Antibody variants against a helical surface of Arabidopsis VPS28-1

The antibody Fv described here covers a largely helical surface of vacuolar protein sorting-associated protein 28 homolog 1 (VPS28-1) from Arabidopsis thaliana. Two stretches of the target chain meet there, presenting methionines and aromatic rings alongside charged and polar side chains. All structures and outcomes below are computed predictions, and real binding may differ.

Target sequence: MEVKLWNDKREREMYENFAELYAIIKATEKLEKAYIRDLISPSEYETECQKLIVHFKTLSASLKDMVPNIERFAETYKMDCSAAVYRLVTSGVPATVEHRAAASASTSSSASVVAECVQNFITSMDSLKLNMVAVDQVYPLLSDLSASLNKLSILPPDFEGKIKMKEWLLRLSKMGASDELTEQQARQLHFDLESSYNSFMAALPNAGN

Starting antibody: VH: QVQLVQSGAEVKKPGASVKVSCKASGYTFRHYGINWVRQAPGQGLEWMGWISALMGYTDYAQKVQGRVTMTADTSTSTAYMDLRSLRSDDTAVYYCARDRNMLPYYGMDVWGQGTTVTVSS VL: DIVMTQTPLSLSVTPGQPASISCKSSQSLLHSDGKTYLYWYLQKPGQPPQLLIYEVSNRFSGVPDRFSGSGSGTDFTLKISRVEAEDVGIYYCMQSIKLPLTFGQGTKVEIK

Structure prediction before any mutation:
């Protein structure tokens, strides 16, 4: 069945953005339900949940003028997605991260720094998938990630992610701002980000559940 | 100049239907919600429902649920309200009104001129 | 449904004198987003309603500064500091914290 959903390019883009916002909220609700029901491992849940949170933040910011309040959006469309709204709007972090932060609350206020690190990892990896490969696009992302990793005192100074990102920052600093990573360099950077993210998650207290 | 222009007055018998049009101009129609509000002679304002022009999603007041259909055509920037099984207490002026935003919570900043619908037995 | 109650229902005012209209809701109009979803409209004789005040106290574009809104929670007030002949009409408050949107009964303002 053909459905004409738009009359021009701007209308198509707006419809697609609203449909994507709806889909992210629905997908987050299903993911939360799957996690509660033990249908997904904590590790898989956390990775997928963080992807949804990052996409949600980007999309909701671009729709701010049209949808100033996400709770009102969900209420209006009768989405019945209270877990997703809590996760995306109120908490801003996966349940696994939230639980670890609560468990360590007696010793540290580092939960927000952990969330910052996770956000910077995901933003960097997603940006590369969107083919943002110019040095002036990539360098700020890796710089933010490196800075957030250095804020987190529970990571050793020789943590793999700190070392790898410093090496990439040095490599990028020798390039021109408008130079682009080659396809091979971009794939290697993406792999290094994923490897460092996995090592980061494993280094957190009570990780591995 | 942002405006909403409605179709002309209608006189109907009980049991008939009426379809009121609301043509928008001077703004991007798909960015805003459209409310329908009616006012019986000498009475206050009564919200009938709302439509998202972009998504086609609707919400109707309980009193008219099952008798009303609201639609929007983004290609002509026109909203429609179809009220069926008319009764004498449906005699009113029917207004379309743009919300300040796509969702219906932010105030109705532009109103049509109104369409008088008279249902006489 | 949220019931909106206006008082008085009718008001005769000498030109240049102040007027005050009360609007009370059956439940709080404060949303978790920190906004209070209360609106005021004026319907002049023979005209459609027009927006005066949005979100309790913000004057809509072109509305004279003699109009002011105030209140919180369930109790709201519209004030006209000096009533003019052009202010004659019926004033409605409206809530949009929940659908269905509901209006007060209206307050008719006349010049003596």
């Amino acid at each position: 069945m053909e459905v004409k959903l738009w009359n021009d390019k701007r209308e198509r883009e707006m419809y697609e953005n609203f449909a994507e916002l709806y889909a992210i909220i629905k997908a987050t609700e299903k993911l939360e339900k799957a996690y509660i029901r033990d249908l997904i491992s904590p590790s898989e849940y956390e990775t997928e949940c963080q992807k949804l949170i990052v996409h949600f933040k980007t999309l909701s910011a671009s729709l701010k003028d049209m949808v100033p309040n996400i709770e009102r959006f969900a209420e209006t469309y009768k989405m019945d997605c209270s877990a997703a709204v809590y996760r995306l709007v109120t908490s801003g972090v996966p349940a696994t991260v939230e639980h670890r932060a609560a468990a360590s609350a007696s010793t540290s206020s580092s939960a927000s720094v952990v969330a910052e690190c996770v956000q910077n990892f995901i933003t960097s990896m997603d940006s590369l998938k969107l083919n943002m490969v110019a040095v002036d696009q990539v360098y700020p992302l890796l710089s933010d990630l490196s800075a957030s990793l250095n804020k987190l005192s529970i990571l050793p100074p020789d943590f793999e992610g700190k070392i790898k990102m410093k090496e990439w920052l040095l490599r990028l600093s020798k390039m021109g701002a408008s130079d682009e990573l080659t396809e091979q360099q971009a794939r290697q950077l993406h792999f290094d980000l994923e490897s460092s993210y996995n090592s980061f998650m494993a280094a957190l207290p009570n990780a591995g559940n | 100049q942002v405006q909403l222009v409605q179709s002309g007055a209608e006189v109907k018998k009980p049991g008939a239907s009426v379809k009121v049009s609301c043509k928008a101009s001077g703004y991007t129609f798909r960015h805003y919600g459209i409310n329908w509000v009616r006012q019986a002679p000498g009475q206050g304002l009564e919200w009938m429902g709302w439509i998202s022009a972009l998504m086609g999603y609707t919400d109707y007041a309980q009193k008219v649920q099952g008798r009303v259909t609201m639609t929007a055509d983004t290609s002509t920037s026109t909203a429609y309200m179809d009220l069926r099984s008319l009764r004498s207490d449906d005699t009113a002026v029917y207004y379309c009104a743009r919300d300040r935003n796509m969702l219906p919570y932010y105030g109705m900043d532009v109103w049509g001129q109104g369409t008088t619908v008279t249902v006489s037995s | 449904d949220i019931v909106m109650t206006q008082t008085p229902l009718s008001l005769s005012v000498t030109p240049g004198q102040p007027a005050s209209i009360s609007c009370k809701s059956s439940q709080s109009l404060l949303h978790s987003d920190g906004k209070t979803y209360l609106y005021w409209y004026l319907q002049k004789p023979g005209q459609p309603p027009q927006l005066l005040i949005y979100e309790v106290s913000n004057r809509f574009s072109g509305v004279p500064d003699r109009f002011s809104g105030s209140g919180s929670g369930t109790d709201f007030t519209l004030k006209i500091s000096r009533v003019e002949a052009e202010d004659v009409g019926i004033y409605y408050c409206m809530q949009s914290i929940k659908l269905p949107l509901t209006f007060g009964q209206g307050t008719k303002v006349e010049i003596k």

Antibody residues carry the prefix H: or L: for the heavy or light chain, and target residues have no prefix. Numbering is sequential along each chain.

In the starting model, the heavy chain covers Met14, Tyr15, Phe18, Met66 and the helix bearing Phe73, Thr76 and Tyr77. The light chain meets the polar residues Asn69, Glu71, Arg72 and Glu75. Each variant is made from, and compared with, the current lead, initially this antibody.

1. H:Met55→Ser changes a CDR-H2 residue that rests against Tyr15 and Phe18. The edit is predicted to be neutral and is not kept. Serine gives up both rings and forms a hydrogen bond with Tyr77, while H:Arg30 gains a salt bridge to Glu11. The new polar contacts may roughly offset the lost packing.

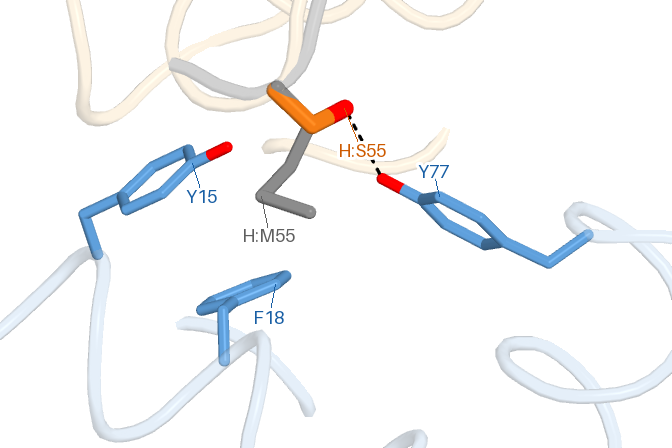
H:Met55→Ser, with the old side chain in gray, the new one in orange, and the target's Tyr15, Phe18 and Tyr77 in blue. In every panel, a dashed line is a polar contact in that particular model; only those that persist from model to model count as bonds in the text.

2. H:Met102→Leu alters a CDR-H3 residue lying against Phe18 and Met66. The variant scores below the current lead and is set aside. Leucine touches the same partners, but H:Leu54 loses Met14 and H:Met55 loses Tyr15. Although similarly hydrophobic, leucine has a different shape, which may shift how CDR-H2 sits.

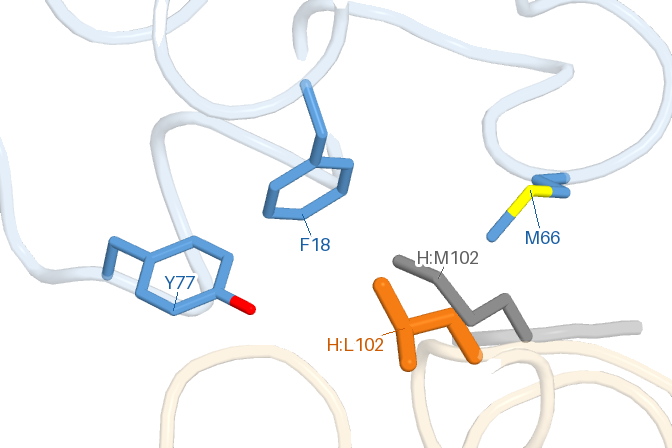
H:Met102→Leu beside Phe18, Met66 and Tyr77.

3. H:Met55→Asp puts an acid in place of the methionine that touches Tyr15 and Phe18. Predicted affinity increases, and this variant becomes the current lead. Aspartate both hydrogen-bonds to Tyr77 and packs against it. Since serine also bonds to Tyr77 without benefit, the advantage may come from the added packing or from a carboxylate being a stronger acceptor for the phenolic hydroxyl.

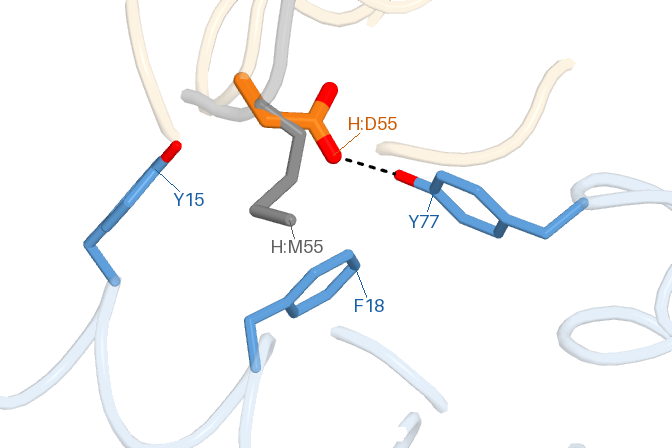
H:Met55→Asp beside Tyr15, Phe18 and Tyr77.

4. H:Trp50→Lys replaces the CDR-H2 indole that lies against Thr76. The edit is predicted to be strongly deleterious and is dropped. The model cannot place this antibody reliably, so no new contacts can be assigned. A flexible, charged chain is plausibly a poor substitute for a broad ring that covers Thr76 and may also support the neighboring loops.

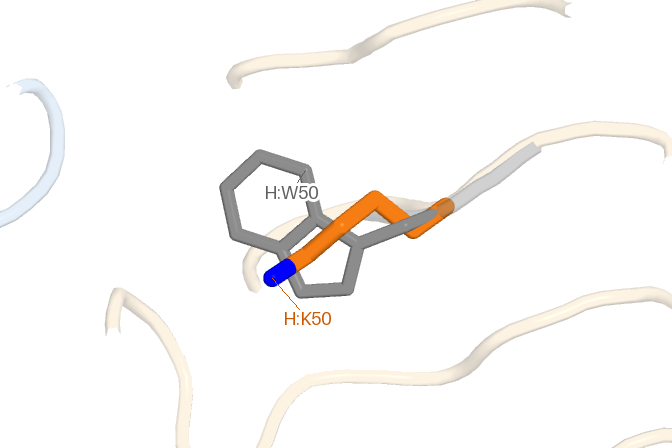
H:Trp50→Lys, with the old antibody superimposed on the new pose and no target residue close enough to draw.

5. H:His31→Trp enlarges a CDR-H1 residue that only grazes Met14 and Met66. Predicted affinity is about unchanged, and the current lead stands. Tryptophan settles against Arg10 and Met14, while L:His31, on the other chain, loses its hydrogen bond to Glu75. Gains and losses may cancel.

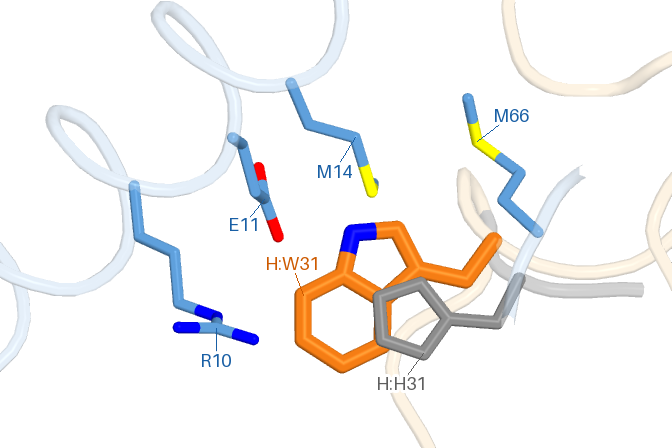
H:His31→Trp with Arg10, Glu11, Met14 and Met66.

6. H:His31→Lys brings a positive charge to the same position, where histidine brushes Met14 and Met66. The variant scores about level with the current lead and is not carried forward. Lysine lies against Met66, and H:Leu54 regains contact with Met14, but these additions appear to be worth little.

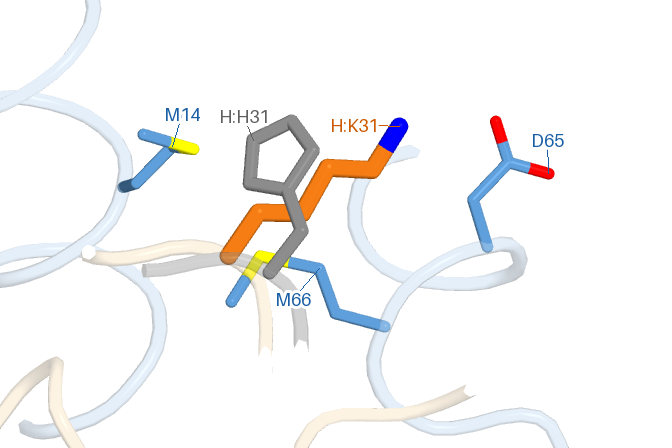
H:His31→Lys with Met14, Asp65 and Met66.

7. H:His31→Arg exchanges that histidine, with its marginal reach to Met14 and Met66, for a longer basic residue. The edit is predicted to be beneficial and joins H:Asp55 in the current lead. Arginine contacts Met66 and donates a hydrogen bond to the backbone of Asp65. Nearby, H:Thr28 meets Glu11, H:Leu54 meets Met14 and H:Asn101 meets Met66. Because lysine is neutral in effect, the reach and hydrogen-bonding geometry of the guanidinium group are a likelier explanation than charge alone.

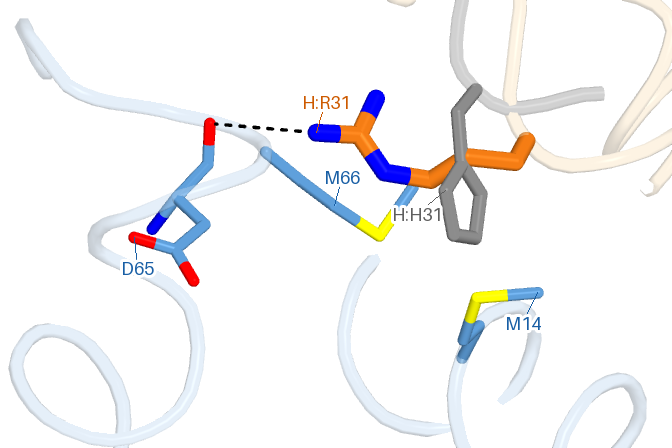
H:His31→Arg with Met14, Asp65 and Met66.

8. H:Leu103→Trp enlarges a CDR-H3 residue seated on Phe73 and Thr76. By the model, the variant is less likely to bind, so leucine stays. Tryptophan keeps both partners and extends to Phe18, Val67 and Tyr77. However, H:Met102 loses Phe18, H:Asn101 loses Met66 and H:Leu54 loses Met14, suggesting that the indole gains its contacts by displacing its neighbors.

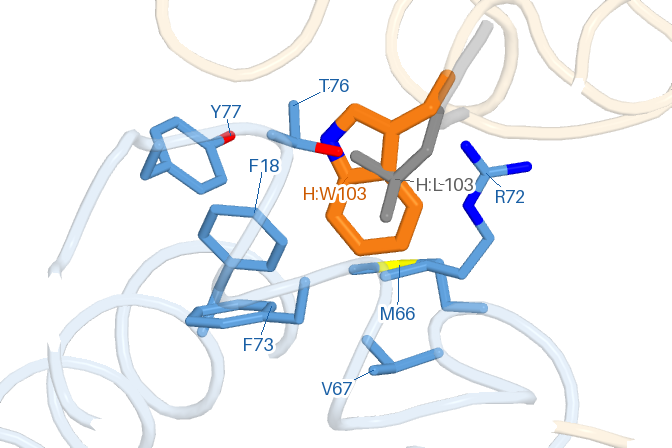
H:Leu103→Trp among target residues including Phe18, Val67, Phe73, Thr76 and Tyr77.

9. H:Met102→Tyr places a phenol where methionine touches Phe18 and Met66. Predicted affinity decreases sharply, and the edit is discarded. Tyrosine retains those contacts and adds packing and a hydrogen bond with Tyr77, but H:Asp55 no longer lies against Tyr77, nor H:Leu54 against Tyr15. Accommodating the phenol may cost CDR-H2 more than the new bond returns.

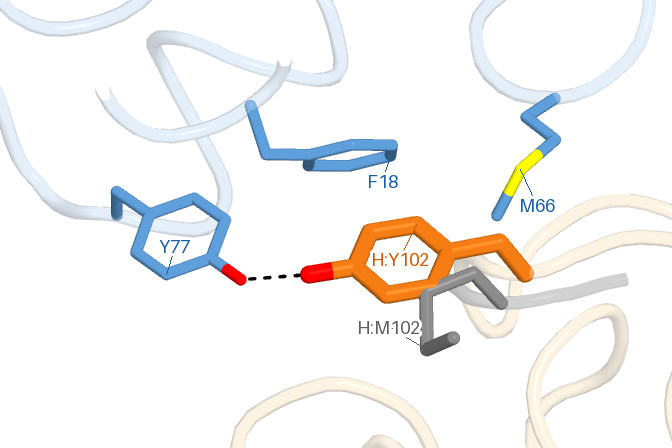
H:Met102→Tyr beside Phe18, Met66 and Tyr77.

10. H:Met102→Phe sets a ring without a hydroxyl at the same site on Phe18 and Met66. This edit is predicted to be neutral, and the current lead is unchanged. Phenylalanine contacts Phe18, Met66 and Tyr77, as tyrosine does, but makes no hydrogen bond. The comparison points to tyrosine's hydroxyl as the liability, perhaps through its added length or the cost of burying it.

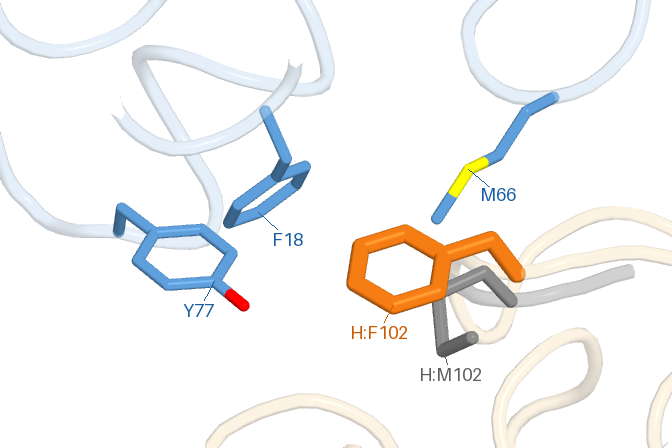
H:Met102→Phe beside Phe18, Met66 and Tyr77.

11. H:Met102→Thr shortens the side chain facing Phe18 and Met66. The variant scores slightly above the current lead and replaces it. Threonine keeps both partners, with no contact gained or lost elsewhere, so the contacts do not explain the small advantage. One possibility is that a compact residue fits without the shifts in CDR-H2 seen with leucine and the aromatic rings.

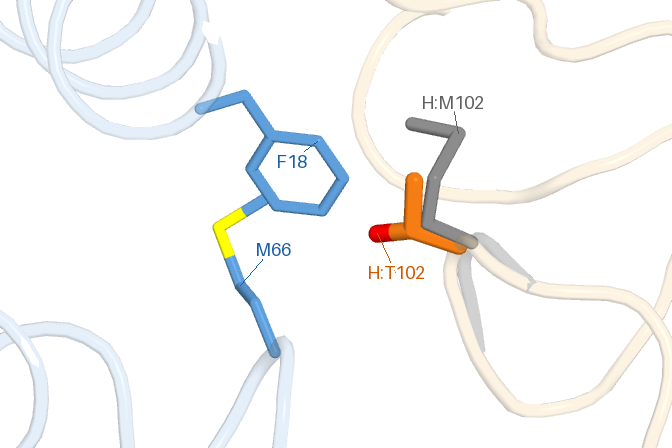
H:Met102→Thr beside Phe18 and Met66, with the old antibody superimposed on the new pose.

12. H:Leu103→Tyr changes the leucine on Phe73 and Thr76, now next to H:Thr102. The edit is predicted to be deleterious and is not retained. Tyrosine additionally reaches Phe18 and Tyr77, while H:Thr102 trades its packing against Met66 for a hydrogen bond to that residue's backbone. As with tryptophan, a large ring here seems to disturb the adjacent position.

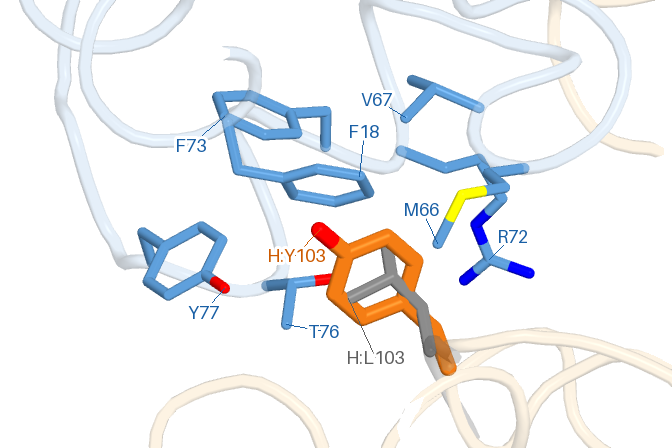
H:Leu103→Tyr among target residues including Phe18, Met66, Phe73, Thr76 and Tyr77.

13. H:Pro104→His alters a CDR-H3 residue that has no consistent contact with the target. The variant scores far below the current lead, and proline is kept. The model finds no dependable arrangement of the complex. Proline restricts the backbone, so it may hold the loop in the shape that presents H:Leu103 and H:Tyr105 to the target, although histidine could also simply be too bulky.

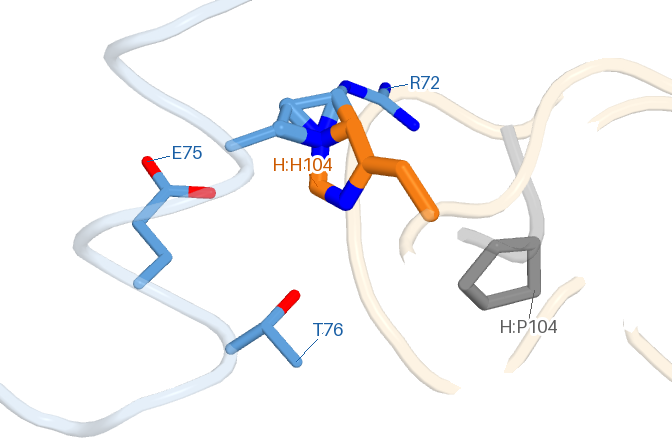
H:Pro104→His near Arg72, Glu75 and Thr76, with the old antibody superimposed on the new pose.

14. H:Arg30→His replaces a CDR-H1 residue that lies against Glu11. Predicted affinity decreases, so arginine remains. Histidine touches Glu11 and Met14, and the heavy-chain backbone gains hydrogen bonds to Lys4 and Asn7, but H:Thr28 loses Glu11 and H:Thr102 loses Met66. Removing a positive charge near the acidic Asp8 and Glu11 may add to the cost.

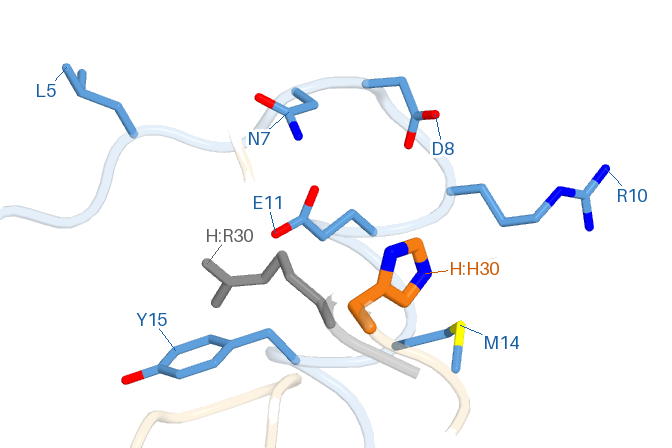
H:Arg30→His among target residues including Asn7, Asp8, Glu11 and Met14.

The highest-ranked design is variant 11, which carries H:His31→Arg + H:Met55→Asp + H:Met102→Thr. It scores far above the starting antibody, and its interface is predicted with confidence.

Final antibody: VH: QVQLVQSGAEVKKPGASVKVSCKASGYTFRRYGINWVRQAPGQGLEWMGWISALDGYTDYAQKVQGRVTMTADTSTSTAYMDLRSLRSDDTAVYYCARDRNTLPYYGMDVWGQGTTVTVSS VL: DIVMTQTPLSLSVTPGQPASISCKSSQSLLHSDGKTYLYWYLQKPGQPPQLLIYEVSNRFSGVPDRFSGSGSGTDFTLKISRVEAEDVGIYYCMQSIKLPLTFGQGTKVEIK

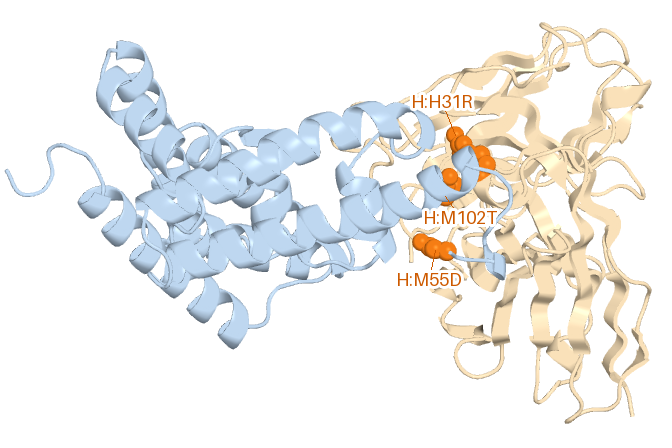
The final complex, with the target in pale blue, the antibody in pale orange and the side chains that differ from the start as orange spheres.

Against this surface, the predictions favor modestly sized side chains over the hydrophobic patch: H:Leu54 on Met14, Tyr15 and Phe18, H:Thr102 (narrowly preferred to methionine) on Phe18 and Met66, and H:Leu103 on Phe73 and Thr76. They also favor keeping the broad ring of H:Trp50 on Thr76 and the constrained H:Pro104 in CDR-H3.

Around the patch, the model prefers the acidic H:Asp55 as a partner for Tyr77, and the long, basic H:Arg30 and H:Arg31 near Glu11, Met14 and Met66. The bond from H:Arg31 to Asp65 is absent in the final model, so its importance is uncertain. Other modelled polar links, untested by edits, join H:Asp59 to Lys78, H:Asn101 to the Asp65 backbone, H:Tyr105 to Thr76, and the light chain to Glu71, Arg72 and Glu75.

The predictions weigh most heavily against lysine at H:50, tyrosine at H:102 and histidine at H:104. They also disfavor histidine at H:30, leucine at H:102 and large aromatic rings at H:103, even where the new side chain touches more of the target.